Biochemist: What are we starting from?

Structural biologist: The target is a cyanobacterial DUF3143 domain-containing protein: MPLLSPDAPLYNHTLPQIEQWLKDQGCQQDEAQPHCWHVQRPSWQAELSLDVEQITVRYIAASENRQDVQRSFKYSLSREDIEQAVFSGP

The starting design is an 80-residue minibinder: SEELRRMISTLKRIMSFPNGPVKALLDELEELAKESENAEERAAEVKNMRSHVVYFKVDVKLQINRLKHQLAEAEAAENQ

The two are predicted to dock like this:
């Protein structure tokens, strides 16, 4: 399923298109909670949540005190901007 | 344009159910699950149902946003 232009707002994507984008980024959908996703990268891991008003990303134990770092992104942002902000890590 | 506005209004009305009565019933199910002999399994089932409700709300909200975008394009075209 082809994605829209990377500069299109994320809300211009259908939910299946957003899901495919997350899979292409290496994310895995949580079996028990379908709106929750997980990604593991060599130096970090995060939980992503497709929430109603925003995408929420929680980077696991990412601070110097080994606390989680949380960021939120509006669906009005471009897919490219969200992609760079999220998948570049904490 | 008028059809787009009516569709948006109807979708917003749909959101009142997952935000209100469905949430209340899920809260009730959660309390009942705590009293079950299989409380852990029942709690996991309720958690799964809540997550499906979140997805439904996201889907509706995305559709509202797309329709708002289409409406804005239609109105811009009318001004040209």
């Amino acid at each position: 399923m082809p994605l829209l232009s990377p500069d299109a707002p994320l809300y211009n994507h259908t939910l299946p298109q957003i899901e495919q984008w997350l899979k292409d980024q290496g994310c895995q959908q949580d079996e028990a909670q379908p709106h929750c996703w997980h990604v593991q990268r060599p130096s970090w891991q995060a939980e992503l949540s497709l929430d109603v008003e925003q995408i929420t990303v929680r980077y696991i134990a990412a601070s110097e005190n080994r606390q989680d770092v949380q960021r939120s992104f509006k669906y009005s942002l471009s897919r490219e901007d969200i992609e760079q902000a999220v998948f570049s890590g904490p | 344009s008028e059809e787009l506005r009516r569709m948006i209004s109807t979708l917003k009305r749909i959101m009142s159910f997952p935000n209100g009565p469905v949430k209340a019933l899920l809260d009730e199910l959660e309390e009942l699950a705590k009293e079950s002999e299989n409380a852990e399994e029942r709690a996991a089932e309720v958690k799964n149902m809540r997550s499906h409700v979140v997805y439904f709300k996201v889907d509706v909200k995305l559709q509202i946003n797309r329709l708002k975008h289409q409406l804005a394009e239609a109105e811009a075209a009318e001004n040209q």

All the structures and binding effects here come from computation, not from experiment.

Biochemist: How does the binder sit?

Structural biologist: Its second helix lies across the target. At one end, binder Lys47, Asn48, Ser51, His52 and Val54 meet the target loop from Ala32 to His35. In the middle, binder Tyr55 rests against target Leu15 and Pro34 and hydrogen-bonds to Glu19, Gln29 and Trp37. Further along, binder Leu62, Asn65 and Arg66 face the target's Tyr11 to Ile18 stretch. This design is our first reference.

Biochemist: What does S51L/Y55L do to it?

Structural biologist: It is predicted to weaken binding. Ser51 hydrogen-bonds to target His35, and Tyr55 combines a broad ring with a bonding hydroxyl. Leucine side chains cannot make those bonds, which may be the cost, but the mutant has no reliable placement on the target.

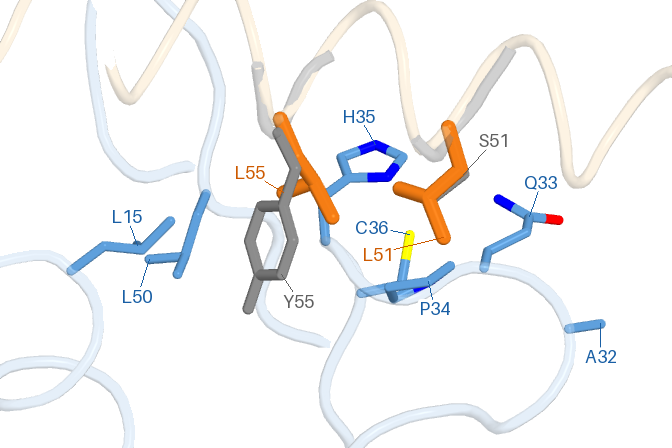
S51L/Y55L laid onto the reference pose near target Leu15, Pro34 and His35, with old side chains gray, new ones orange and target residues blue. These views use one predicted model apiece and draw its polar contacts as dashes; the description keeps to bonds found in a majority of the models.

Biochemist: And N48S/V54L?

Structural biologist: Computed binding goes up sharply, and this becomes the reference. Ser48 keeps asparagine's hydrogen bond to the target's Ala32 backbone, and Leu54, like valine, leans on target His35. Ser51 actually loses its bond to the His35 backbone. A compact serine or a longer leucine may fit better, but the contacts don't explain so large a gain.

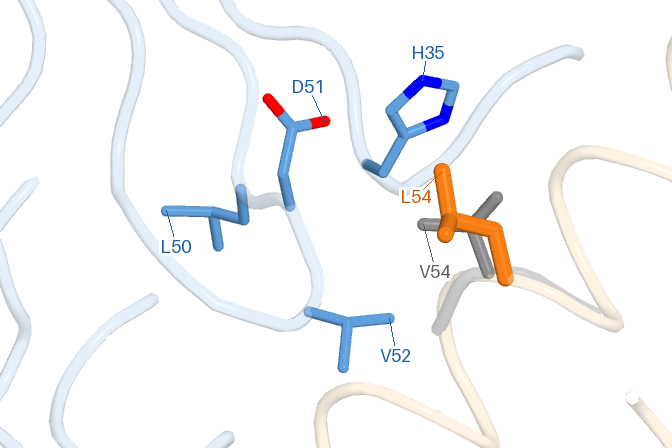
V54L beside target His35, Leu50, Asp51 and Val52.

Biochemist: What if those positions change again, with S48T/L54H?

Structural biologist: That mutant underperforms in silico. His54 stays against target His35 and adds a hydrogen bond to the Leu50 backbone. However, Thr48 loses the bond to target Ala32, Lys47 leaves target Gln33, and Ser51 stops bonding to His35. The loosened hold on that loop seems to outweigh the gains.

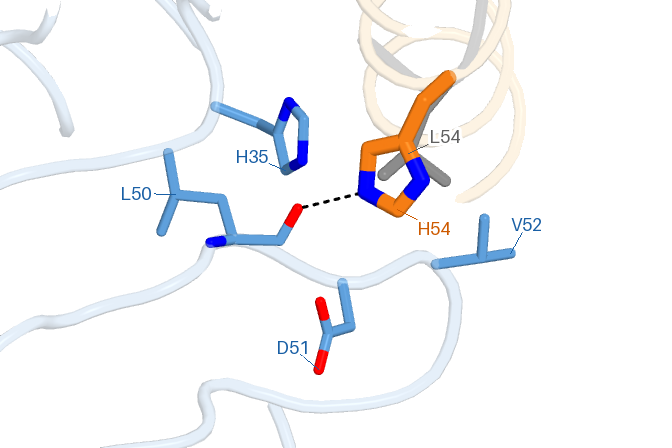
L54H beside target His35 and Leu50.

Biochemist: How about K57E/K61R/L62W?

Structural biologist: It is predicted to destabilize the complex severely, with no trustworthy pose to inspect. In the reference, both lysines touch target Val52, Lys61 forms a salt bridge with target Glu53, and Leu62 nestles among target Tyr11, Leu15, Ile18 and Tyr75. Tryptophan may be too big there, or Glu57 may be repelled by the target's acidic Asp51 and Glu53.

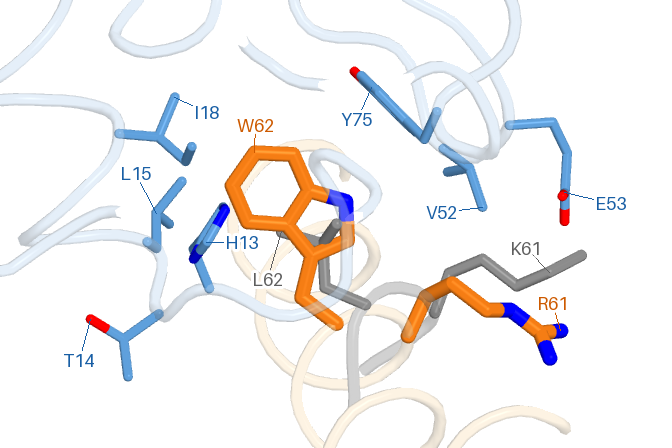
K61R and L62W near target Leu15, Ile18, Glu53 and Tyr75.

Biochemist: What happens with S48N/H52Y?

Structural biologist: Computed binding goes down. Tyr52 lies against target Pro34 as histidine does, but the restored Asn48 only grazes target Ala32. Lys47 and Ser51 also lose their links to target Gln33 and His35. Either mutation could be unsettling that end of the helix.

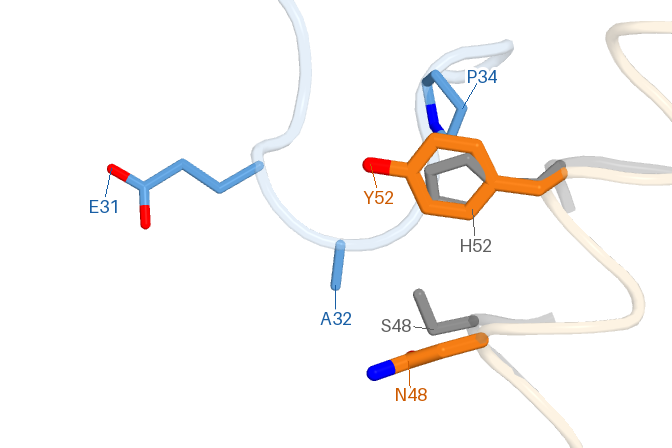
S48N and H52Y near target Glu31, Ala32 and Pro34.

Biochemist: And K47Q/Y55A/V58Q?

Structural biologist: They are predicted to impair binding badly, and the binder's position becomes uncertain. Alanine removes Tyr55's ring and hydroxyl, polar glutamine replaces the valine lying against target Asp51 and Val52, and Lys47's contact with target Gln33 is put at risk. I suspect the tyrosine most, given its many partners, though it isn't isolated.

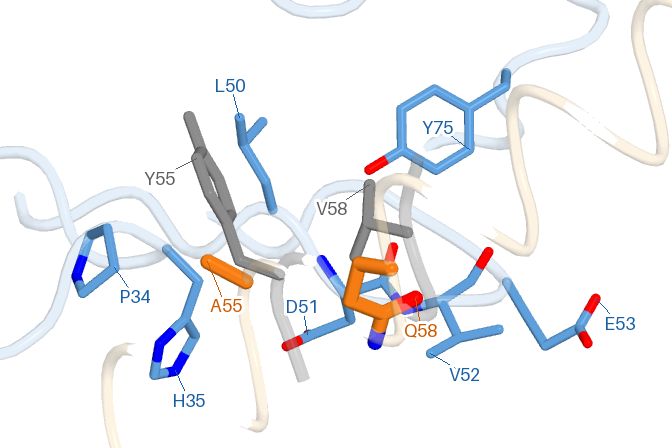
Y55A/V58Q laid onto the reference pose near target Pro34, His35, Asp51 and Val52.

Biochemist: What about N38D/H69D?

Structural biologist: This pair is predicted to strengthen binding, so both mutations carry forward. Position 38 is in a binder loop and has no lasting contact with the target either way. His69 lies against target Tyr11 and Asn12, whereas Asp69 touches Tyr11 and hydrogen-bonds to it, as suits a carboxylate beside tyrosine. Binder Arg66 also gains contact with Tyr11 and a bond to its backbone, although Leu62 slips off target Ile18. A firmer hold on Tyr11 is the likely benefit.

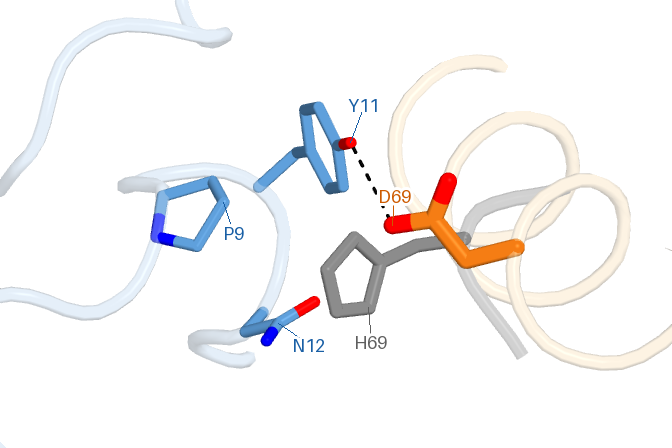
H69D beside target Pro9, Tyr11 and Asn12.

Biochemist: Then H52R/D69G?

Structural biologist: It underperforms the new reference in silico. Arg52 still reaches target Pro34, but Gly69 has no side chain to offer target Tyr11, and Arg66 stops resting against that residue too. Ser48 also sits less closely against target Ala32. Glycine tends to loosen helices, which could add to the cost.

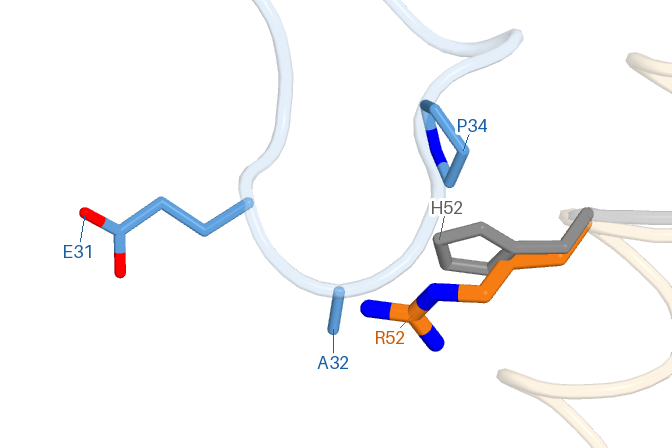
H52R near target Glu31, Ala32 and Pro34.

Biochemist: What do P18L/A43L/K57M do?

Structural biologist: They are predicted to stabilize the complex, and all three join the reference. Met57 takes over lysine's contact with target Val52, an uncharged chain against a hydrophobic partner, and Leu62 regains target Ile18. Binder positions 18 and 43 stay off the interface. Leucine favors helices, especially compared with proline, so they may steady the binder's own fold.

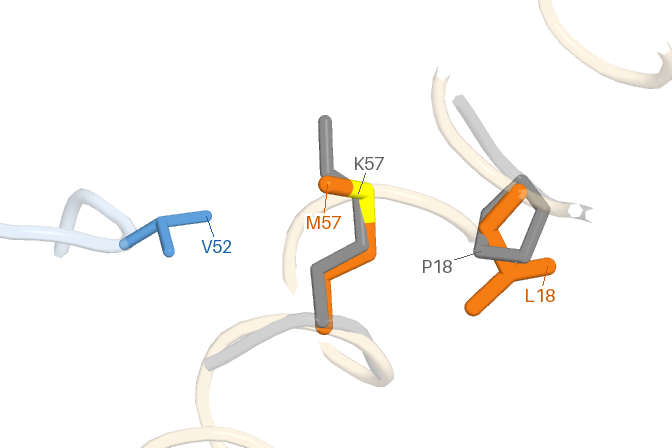
K57M and P18L, shown with target Val52.

Biochemist: And S51V/M57I/N65Q?

Structural biologist: Computed binding drops steeply, and no dependable pose emerges. Valine removes the hydroxyl that bonds to target His35, isoleucine replaces the flexible methionine at target Val52, and glutamine lengthens the side chain against target Tyr11. Valine and isoleucine both branch close to the backbone, which may fit poorly in this helix.

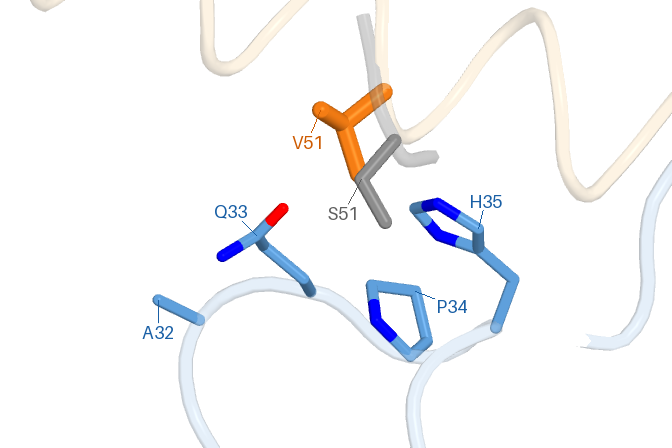
S51V beside the target's Ala32 to His35 loop.

Biochemist: How does S48G/N65A/R66V fare?

Structural biologist: It is predicted to weaken binding greatly. Ala65 still touches target Tyr11, but Gly48 loses the bond to target Ala32. Arg66 hydrogen-bonds to the target backbone at Tyr11 and His13, while the short, nonpolar Val66 merely brushes Asn12. Asp69 lets go of Tyr11 as well, so both ends of the interface appear to suffer.

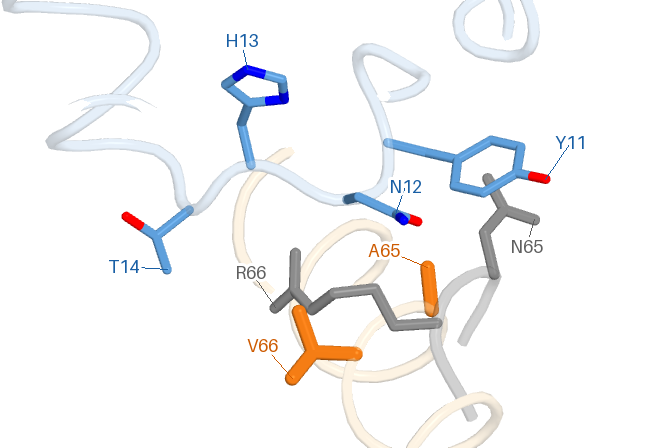
N65A and R66V near target Tyr11, Asn12, His13 and Thr14.

Biochemist: What about R66K/D69E, which keeps both charges?

Structural biologist: That underperforms by a wide margin in silico. Lys66 makes no sustained contact, and Glu69 gives up target Tyr11, only skimming Asn12. Charge alone seems insufficient. Arginine's forked head can bond to several backbone oxygens, and aspartate's shorter reach may place its carboxylate better.

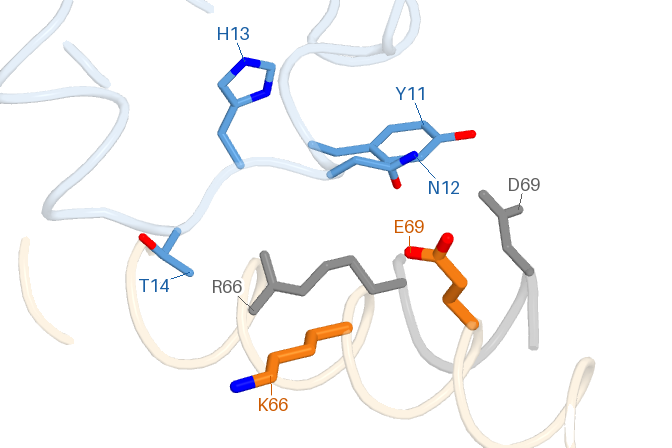
R66K/D69E near target Tyr11, Asn12, His13 and Thr14.

Biochemist: And L62A/N65S?

Structural biologist: The mutant is predicted to destabilize the complex markedly, and it can't be placed with confidence. Alanine would leave a gap where Leu62 meets target Leu15, Ile18 and Tyr75, and serine offers target Tyr11 less surface than asparagine. Together with the tryptophan mutant, this suggests a size preference at 62, though neither changes that position alone.

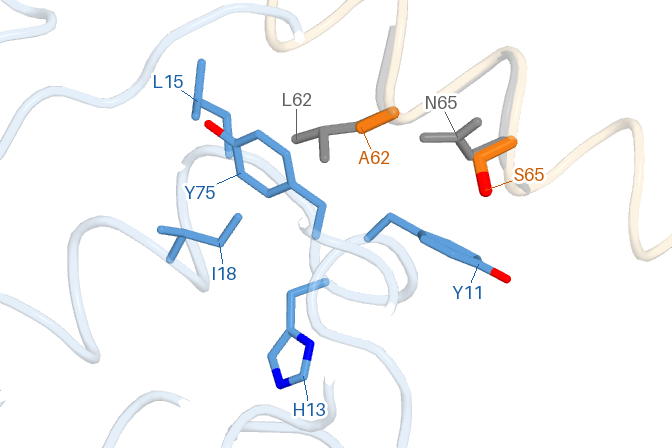
L62A/N65S laid onto the reference pose near target Tyr11, Leu15, Ile18 and Tyr75.

Biochemist: What does S51L/L54Q give?

Structural biologist: A large fall in computed binding. Leu51 still touches target Gln33 but cannot bond to His35, and Gln54 abandons His35, hardly reaching target Val52. Lys47 and Ser48 also lose their hold on target Gln33 and Ala32. A bulkier residue at 51 may push the helix off this loop.

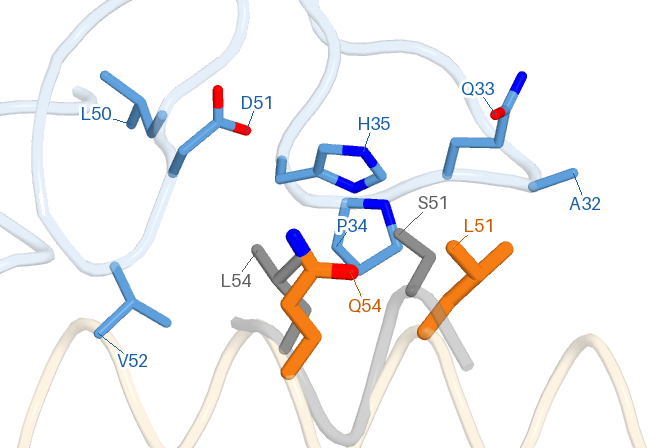
S51L/L54Q near target Gln33, His35 and Val52.

Biochemist: How about S48T/H52Y/D69Q?

Structural biologist: This is predicted to impair binding substantially. Tyr52 keeps the contact with target Pro34, but Thr48 again fails to bond to target Ala32, and neutral Gln69 loses the bond to target Tyr11, scarcely meeting it. Tyr55 also rests less closely against target Glu19. Weakening both ends probably accounts for the size of the loss.

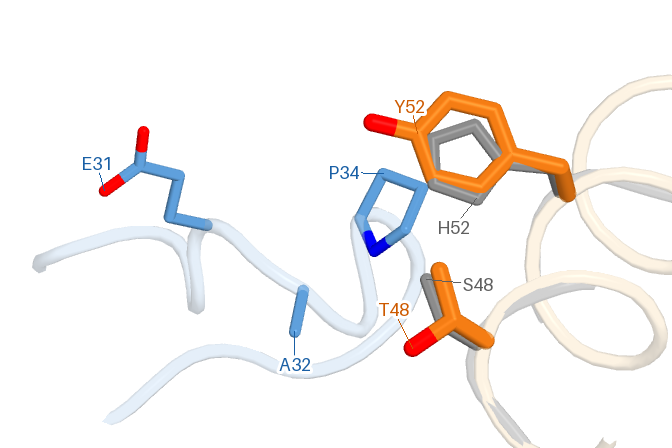
S48T and H52Y near target Glu31, Ala32 and Pro34.

Biochemist: And S48K/N65I?

Structural biologist: Computed binding goes down. Lys48 lies against target Ala32 without serine's hydrogen bond to its backbone. Ile65 preserves the contact with target Tyr11, while Leu62 loses target Ile18. Either loss could contribute.

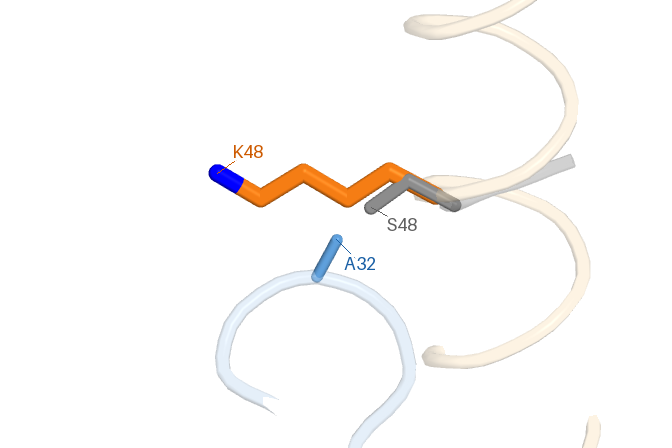
S48K beside target Ala32.

Biochemist: So which design comes out best overall?

Structural biologist: The one carrying P18L/N38D/A43L/N48S/V54L/K57M/H69D. Its predicted binding is far better than the starting design's, and its interface is modelled with confidence.

Its sequence is: SEELRRMISTLKRIMSFLNGPVKALLDELEELAKESEDAEERLAEVKSMRSHVLYFMVDVKLQINRLKDQLAEAEAAENQ

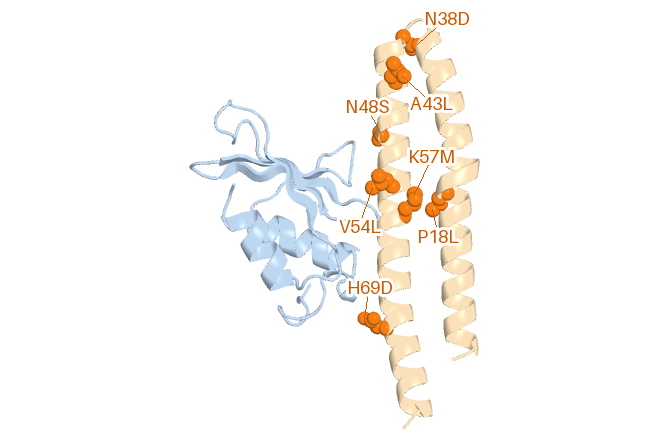
The whole final complex, with the target pale blue, the binder pale orange and side chains that differ from the start as orange spheres.

Biochemist: What does this target want from a binder?

Structural biologist: The predictions favor a helix with a largely hydrophobic middle and hydrogen bonds at both ends. Because the mutations come in groups, each position's preference is an inference.

In the middle, they favor binder Tyr55, with its ring against target Leu15 and Pro34 and hydrogen bonds to Glu19 and Gln29, and a medium-sized Leu62 among target Tyr11, Leu15, Ile18 and Tyr75. Binder Met57 and Val58 cover target Val52, and Lys61 pairs with target Glu53.

At the target's Ala32 to His35 loop, they favor small hydrogen-bonding serines at binder positions 48 and 51, with leucine at 54. At the other end, they favor binder Arg66 for the target's Tyr11 and His13 backbone, and Asp69 for Tyr11.

They argue against shrinking Tyr55, greatly resizing Leu62, putting larger hydrophobic residues at 51, replacing Ser48, or assuming that a matching charge can stand in at 66 and 69.